A phenylalanine lay in the middle of the site, its flat, nonpolar ring projecting from a helix among leucine, valine, methionine and tyrosine side chains. It belonged to the target, a putative TPR repeat protein from Penicillium, and the binder designed against it was a minibinder of 64 residues. All the structures and binding effects described here came from computer prediction, and none was measured in a laboratory.

Target sequence: MYQRALVGSTKALGPDHTSTLDTVHNFGILYRNQGKLKSAEEMYQRALVGKEKALGPDHTSTLDTVHNLGILYYDQGRLKEAEEMYQRALVGSEKALGPDHTSTLNIVHDFGILYSHQGKLKEAEEMYQRALEGFKKALGPYHNGTQQVMQRLNALSIVNLK

Starting binder sequence: SFSRFIRRRMRRRYRRNGGSMTEEEIVDAFIEILDEYYAENPDEFISQSLLERELEEAIEEYLD

Structure prediction before any mutation:
Amino acid sequence: MYQRALVGSTKALGPDHTSTLDTVHNFGILYRNQGKLKSAEEMYQRALVGKEKALGPDHTSTLDTVHNLGILYYDQGRLKEAEEMYQRALVGSEKALGPDHTSTLNIVHDFGILYSHQGKLKEAEEMYQRALEGFKKALGPYHNGTQQVMQRLNALSIVNLK
Amino acid sequence: SFSRFIRRRMRRRYRRNGGSMTEEEIVDAFIEILDEYYAENPDEFISQSLLERELEEAIEEYLD
Repeated sequence: MYQRALVGSTKALGPDHTSTLDTVHNFGILYRNQGKLKSAEEMYQRALVGKEKALGPDHTSTLDTVHNLGILYYDQGRLKEAEEMYQRALVGSEKALGPDHTSTLNIVHDFGILYSHQGKLKEAEEMYQRALEGFKKALGPYHNGTQQVMQRLNALSIVNLK
Repeated sequence: SFSRFIRRRMRRRYRRNGGSMTEEEIVDAFIEILDEYYAENPDEFISQSLLERELEEAIEEYLD
């Protein structure tokens, strides 16, 4: 009876219900929005471990957590870790949803932002061009998401003196 | 109700923990109790806003 309370909680006790894992993921988002980045990481890692067990490493819900963990690492300046997460999320999302699905294109856009921050301007331009073309087809040229990518690409072209 | 369920079980865990909990311990307990609730109520939808409110209240109540 006291054993659980006295030992305290442990991470990764076993698979949780998928609804619980979705909540854990959403607590990660909540903590990130509050600037509590360590707490956010703990939530995303817990959700990721649980989703990998319950759904598999390539399930779209699992990949969504991978993508968000990459965004968190980017916010912390952990650029190599962010790149690893974006690479995993992109490969998985392309396979599961296709290269032109808006979820895949969101990852492409964030990867472009990462490359731009690293000063890898050619790679950033390539990602923005891919995201722009895909968002135009999926959302239309005037959708806010399409416009945001266009603004990033235009800003990059000015810096490159094109 | 979900709120009554989680508040009662959070209070019990707090007392068993000697009347002292870190934020990590509160969040871990909250998630365990949530999973217990879904085990008993597998088809119930609980809104994200309610979940966030209850977590924030638990932290306010029990954090050292």

The central phenylalanine was the target's Phe27, and the binder approached it with its second and third helices. Binder Phe30, Leu51 and Leu55 lay against the ring, with Val27, Ile31 and Leu34 covering neighboring surface. Among the polar contacts, binder Asp28 formed a salt bridge with the target's Arg46, and binder Asp35 and Gln48 hydrogen-bonded to the target's Thr20 and Asn26, respectively.

Each design below made one replacement in the binder and was compared with the baseline, the best design up to that point. The starting binder was the first baseline.

## Design 1: Val27Arg

Val27, in the binder's second helix, rested against the target's Met43. Replacing it with arginine was predicted to weaken binding greatly. The calculation found no reliable arrangement of the two proteins, so the arginine's contacts were unknown. A long, charged side chain probably fitted poorly where a small nonpolar one had met a methionine.

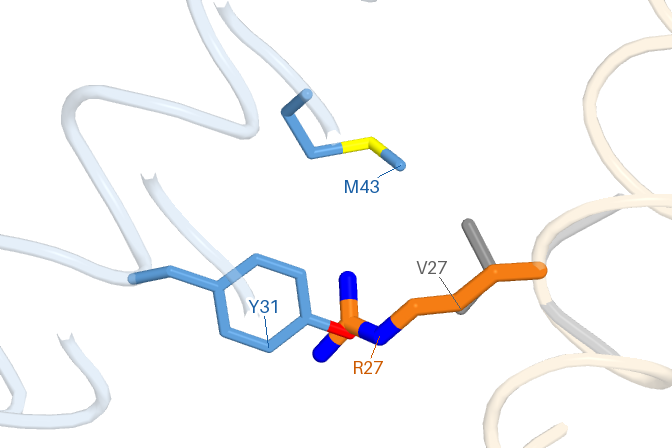
Val27Arg is shown with the target's Tyr31 and Met43, with the old side chain in gray, the new one in orange and target residues in blue. Here and below, any dashes link polar atoms that lie close in one sampled model; the text goes by what most predictions agree on, which may be fewer bonds.

## Design 2: Leu34Ile

Further along the second helix, Leu34 contacted the target's Thr23. With isoleucine in its place, predicted affinity fell sharply, and no dependable pose emerged. The two residues have the same atoms, but isoleucine branches next to the backbone and is somewhat less suited to a helix. The position may therefore have needed leucine's particular shape as well as its hydrophobicity.

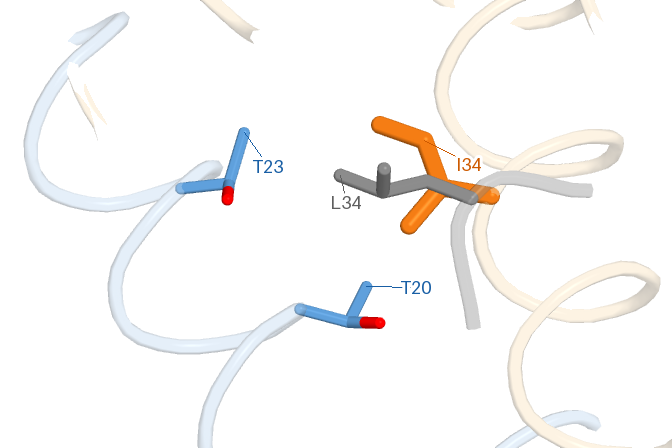
Leu34Ile is shown beside the target's Thr20 and Thr23.

## Design 3: Leu55Phe

Leu55 reached from the binder's third helix to the target's Phe27. Phenylalanine here was strongly disfavored by the calculation, which could not place the binder with confidence. Aromatic rings often pair well, but a rigid ring may have been too bulky for the space that leucine filled.

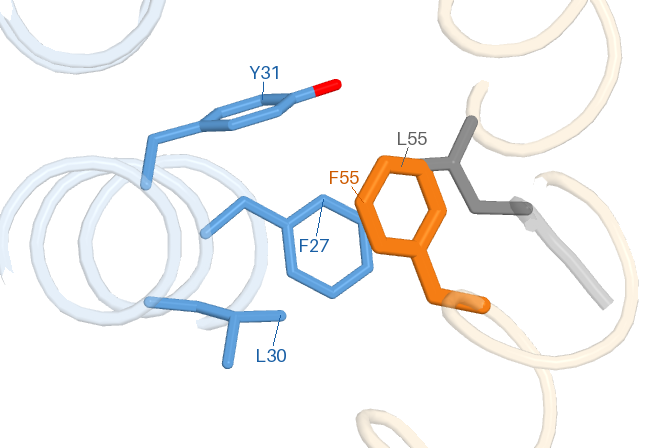
Leu55Phe appears with the target's Phe27, Leu30 and Tyr31.

## Design 4: Tyr38His

Late in the second helix, Tyr38 lay across the target's Ser19 and Thr20. Histidine was predicted to diminish binding severely, and the modelled complex was too uncertain to read contacts from. Its smaller, more polar ring presumably could not cover these short target side chains as tyrosine had.

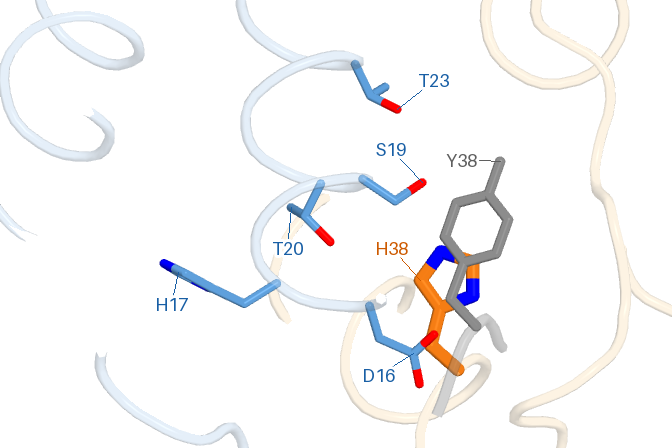
Tyr38His is drawn among the target's Asp16, His17, Ser19, Thr20 and Thr23.

## Design 5: Arg12Glu

Arg12 belonged to the binder's arginine-rich first helix and had no consistent contact with the target. Reversing its charge was predicted to be harmless but brought no clear gain. The glutamate also stayed clear of the target, which probably explained the tolerance. The replacement was not kept.

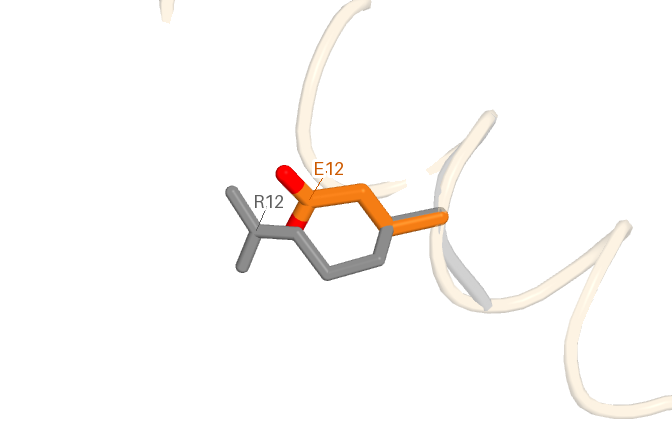
Arg12Glu is shown with no target residue near enough to draw.

## Design 6: Phe30Tyr

The binder's Phe30, in the second helix, packed ring against ring with the target's Phe27. Adding a hydroxyl to make tyrosine was predicted to be very harmful. The new ring still touched the target's Phe27, so the list of partners did not explain the loss. One possibility was that the hydroxyl lacked room or a hydrogen-bond partner in these nonpolar surroundings.

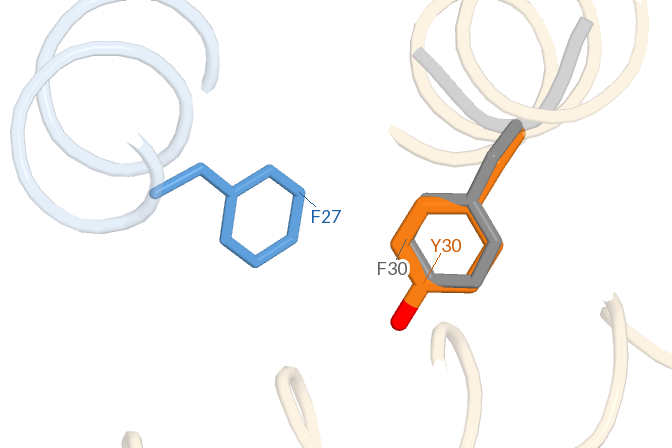
Phe30Tyr is shown against the target's Phe27.

## Design 7: Glu52Ala

Glu52, in the third helix, leaned on the target's Leu30. Trimming it to alanine was predicted to weaken binding by a wide margin and left the binder without a trustworthy pose. Glutamate carries two methylene groups beneath its charge, and these can pack against a leucine. Alanine was probably too short to do the same.

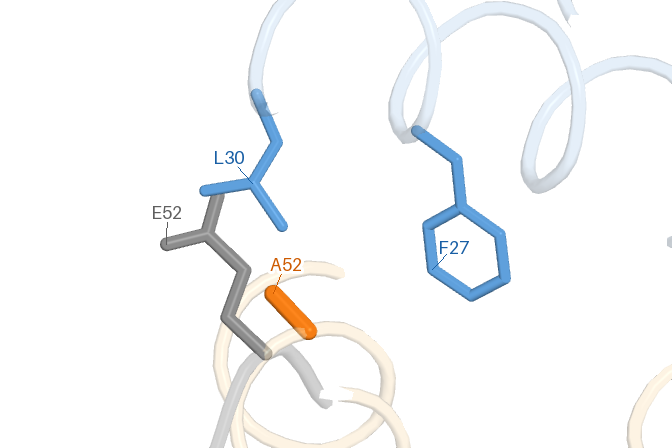
Glu52Ala is shown near the target's Phe27 and Leu30.

## Design 8: Val27Ile

This replacement added a single carbon to binder Val27, the residue resting on the target's Met43. Predicted affinity fell steeply. The isoleucine kept the contact with Met43 and also reached the target's Tyr31, so touching more of the target did not mean fitting it better. Taken with the arginine result, this suggested little room for anything larger than valine.

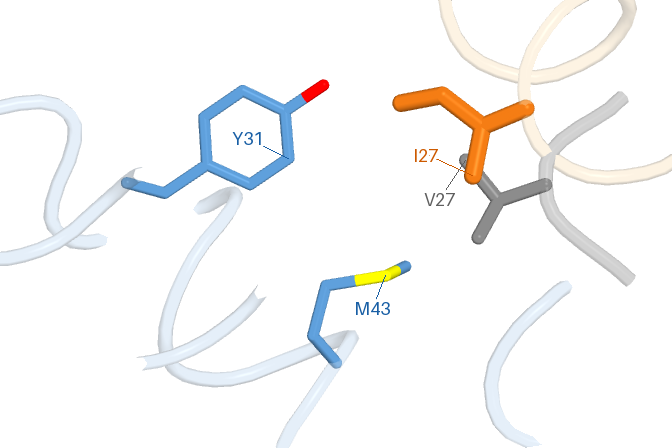
Val27Ile appears beside the target's Tyr31 and Met43.

## Design 9: Glu23Arg

Near the start of the second helix, binder Glu23 formed a hydrogen bond with the target's Tyr31. The calculation heavily disfavored arginine and gave no credible pose for it. A carboxylate readily accepts a hydrogen bond from a tyrosine hydroxyl, whereas arginine's side chain is a donor, so the original bond was probably lost. The positive charge may also have been unwelcome near the target's Lys36.

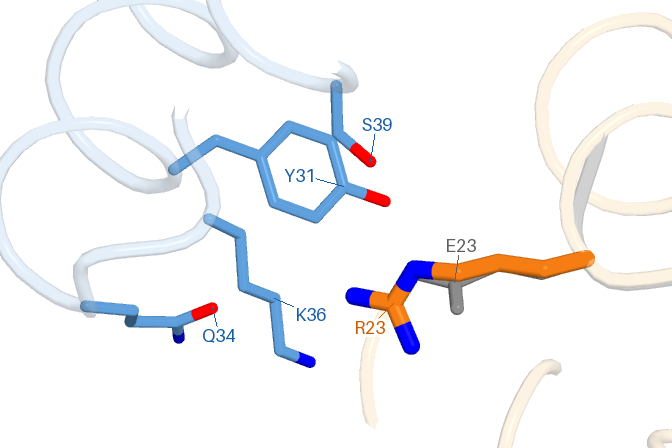
Glu23Arg is shown with the target's Tyr31, Gln34, Lys36 and Ser39.

## Design 10: Leu55His

Histidine was next to replace binder Leu55, the third helix's contact with the target's Phe27. It was predicted to diminish binding greatly, and the binder's placement became uncertain. Histidine is smaller than phenylalanine, so bulk alone seemed an incomplete account of this position. Both are flat rings unlike the branched leucine, and histidine added polarity as well.

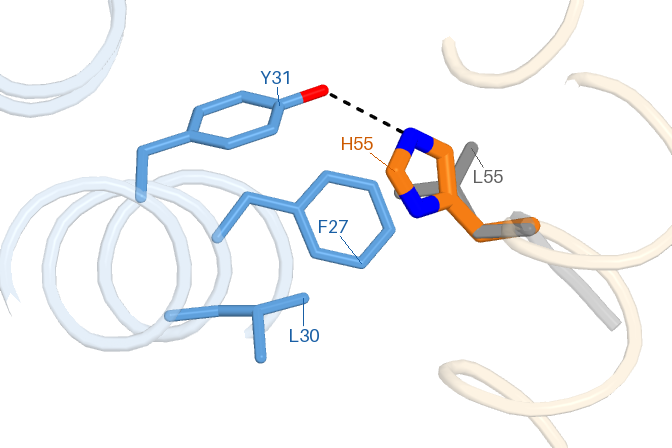
Leu55His is drawn next to the target's Phe27, Leu30 and Tyr31.

## Design 11: Ile31Trp

Binder Ile31 sat midway along the second helix, touching the target's Val24 and Arg46. Tryptophan was predicted to be highly harmful, with no well-defined complex to inspect. Its double ring was likely too large for such a central position and may have held the helix away from the target.

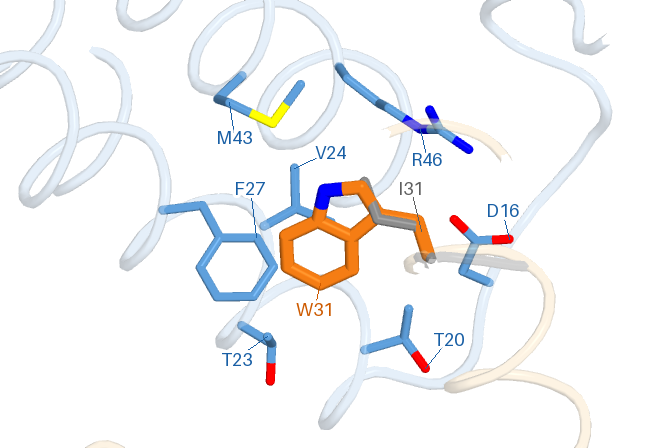
Ile31Trp is shown amid the target's Asp16, Thr20, Thr23, Val24, Phe27, Met43 and Arg46.

## Design 12: Leu55Lys

Here binder Leu55 gave way to lysine, putting a flexible, charged chain where leucine had touched the target's Phe27. Predicted affinity dropped a long way, and the pose was again unreliable. Lysine can interact favorably with an aromatic face, but nothing suggested that it did so here. All three substitutes pointed to a need for a compact, branched, nonpolar side chain.

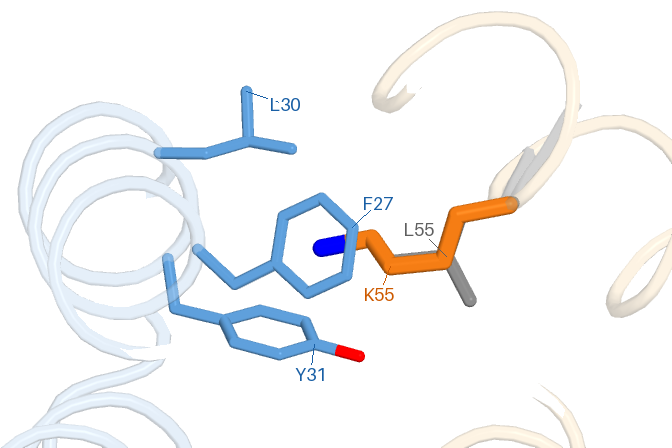
Leu55Lys appears alongside the target's Phe27, Leu30 and Tyr31.

## Design 13: Glu56Ala

Glu56, in the third helix, only grazed the target's Leu30 and Gln34. Alanine left predicted affinity essentially unchanged. It made no lasting contact with the target, and the binder shifted somewhat on the surface. Unlike binder Glu52 one turn earlier, this glutamate apparently contributed little. The baseline stayed as it was.

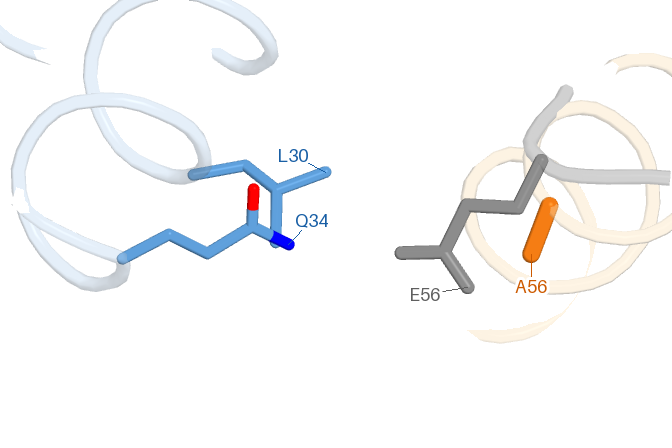
Glu56Ala is shown near the target's Leu30 and Gln34.

## Design 14: Glu32Trp

Binder Glu32 lay in the second helix but had no regular partner on the target. Tryptophan there was predicted to weaken binding drastically, and no convincing pose was found. The original contacts offered no explanation. A large nonpolar ring might have disturbed the binder's own structure or its approach to the target, but this was conjecture.

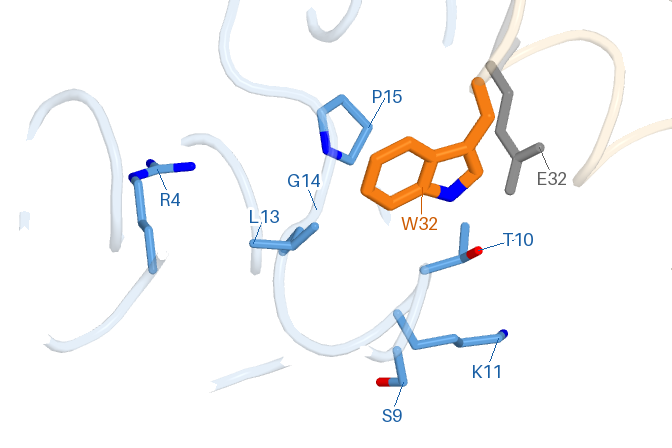
Glu32Trp is drawn with the target's Arg4, Ser9, Thr10, Lys11, Leu13, Gly14 and Pro15.

## Design 15: Arg13Glu

Arg13, in the binder's first helix, made no persistent contact with the target. Replacing it with glutamate was predicted to strengthen binding, and this design became the baseline. The glutamate did not engage the target either, so the contacts did not account for the gain. It may have eased repulsion among the surrounding binder arginines. Since the same replacement at position 12 had been neutral, any such effect depended on location and not simply on net charge.

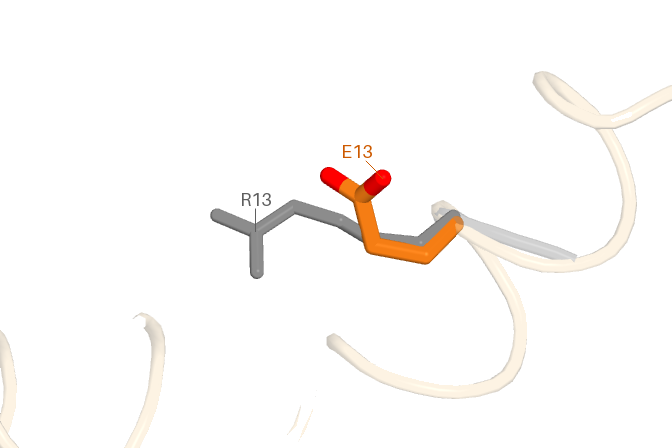
Arg13Glu is shown with no target residue within drawing distance.

## Design 16: Phe30Leu

On the baseline carrying Arg13Glu, leucine replaced binder Phe30, the aromatic partner of the target's Phe27. Predicted affinity fell, though less steeply than it had with tyrosine. Leucine still touched the target's ring, but the binder shifted. Binder Tyr38 gained a hydrogen bond to the target's Thr23, while binder Leu34 lost its packing on that threonine and Ile31 lost a contact the baseline made with the target's Met43. With both a smaller and a larger residue disfavored, phenylalanine seemed to provide the fit that kept its neighbors in place.

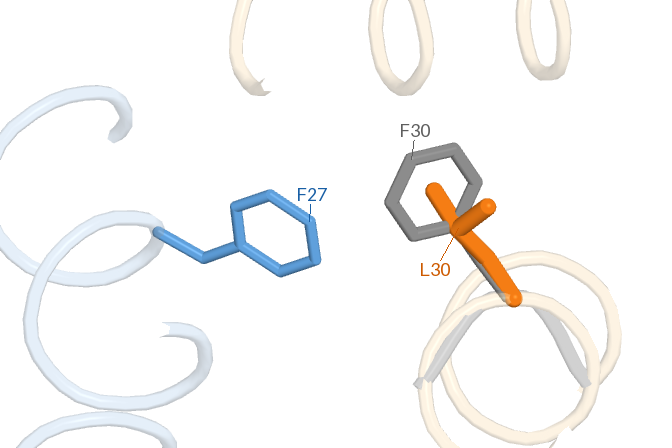
Phe30Leu appears beside the target's Phe27.

## Design 17: Val27Arg with Glu13 present

Binder Val27, the partner of the target's Met43, was replaced by arginine on the current baseline. The replacement was again predicted to be very harmful. This time the binder adopted a different pose, in which the arginine touched Val159 and hydrogen-bonded to the backbone of Val159 and Leu161, at the target's C-terminal end. Those bonds came with a far poorer result, and the move supported the inference that arginine did not fit the original site.

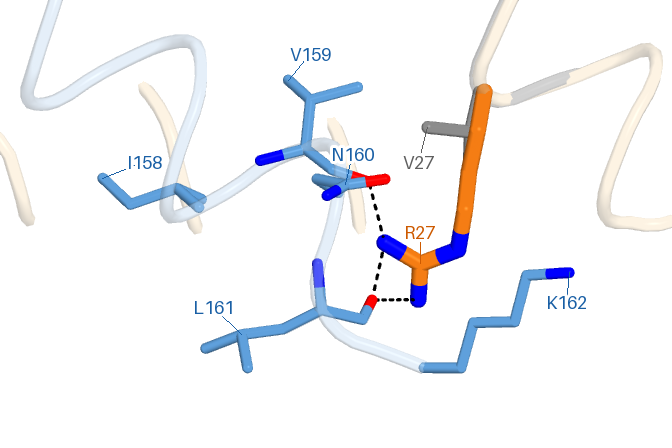
Val27Arg is shown with the target's Ile158, Val159, Asn160, Leu161 and Lys162.

## Design 18: Leu55Phe with Glu13 present

Binder Leu55, still packed against the target's Phe27, was changed to phenylalanine on the same baseline. The calculation disfavored it strongly. The new ring touched the target's Phe27, Leu30 and Tyr31, but the binder shifted and its Ile31 came away from the target's Met43. The broader local contact was probably made at the expense of fit elsewhere.

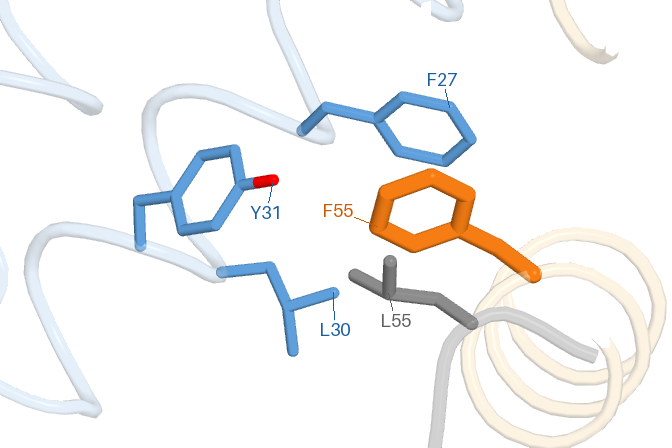
Leu55Phe is drawn among the target's Phe27, Leu30 and Tyr31.

## Design 19: Ala39His

At the far end of the second helix, binder Ala39 just brushed Asp16 in a target loop. Histidine was predicted to boost binding, and the design became the new baseline. It hydrogen-bonded to the target's Asp16 and packed against His17. Binder Ile31 and Asp35 also gained contact with the target's Pro15, and Asp35 formed a hydrogen bond to the backbone of Asp16. In exchange, binder Ile31 left the target's Arg46, and Tyr38 no longer packed on Asp16. Histidine's reach and its ability to donate a hydrogen bond likely let it engage a loop that alanine could hardly use.

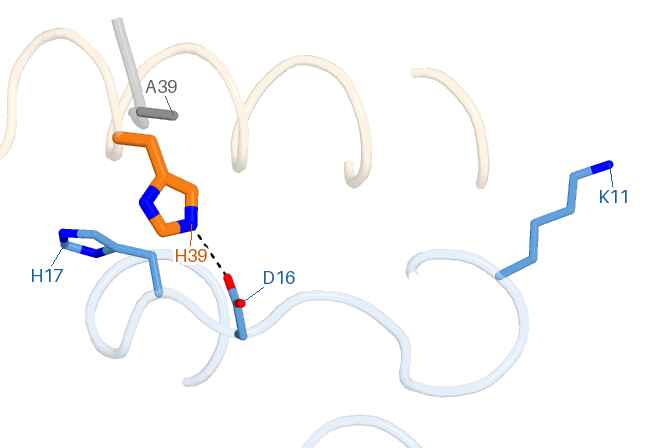
Ala39His is shown with the target's Lys11, Asp16 and His17.

## The resulting binder

The best design carried Arg13Glu + Ala39His. It was predicted to bind far more strongly than the starting binder, and its interface was modelled with confidence.

Final binder sequence: SFSRFIRRRMRREYRRNGGSMTEEEIVDAFIEILDEYYHENPDEFISQSLLERELEEAIEEYLD

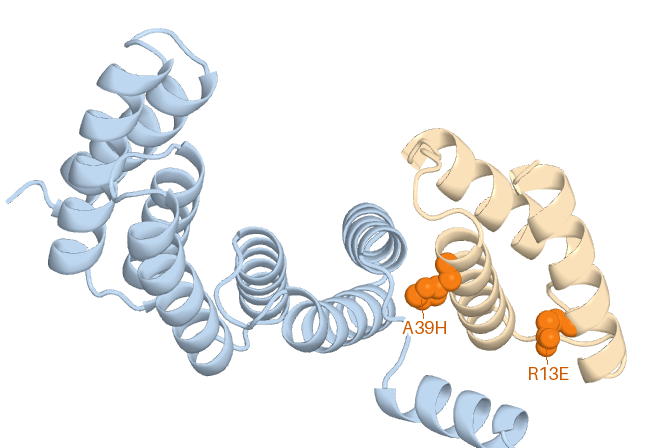
The whole final complex is shown with the target in pale blue, the binder in pale orange and the side chains that differ from the start as orange spheres.

The predictions favored a closely fitted nonpolar center. On the binder, that meant phenylalanine at 30 and leucine at 55 against the target's Phe27, valine at 27 against Met43, isoleucine at 31 against Val24, and leucine at 34 against Thr23. Every replacement tried at these positions was disfavored, even conservative ones and those that touched more target residues.

Around that center, the calculations preferred side chains with reach and matching chemistry. These were binder Glu23 hydrogen-bonding to the target's Tyr31, Tyr38 covering Ser19 and Thr20, Glu52 lying on Leu30, and His39 engaging the loop at Asp16 and His17. Binder Asp28, Asp35, Gln48 and Leu51 also stayed in the interface, but were never varied, so their importance was untested.

Away from the interface, the predictions favored glutamate at binder position 13, tolerated the changes at 12 and 56, and strongly disfavored tryptophan at 32. Overall, they argued against adding bulk or charge to the center or shortening the side chains that packed around it, and in favor of a hydrogen-bonding side chain at the edge, where the target's loop offered a partner.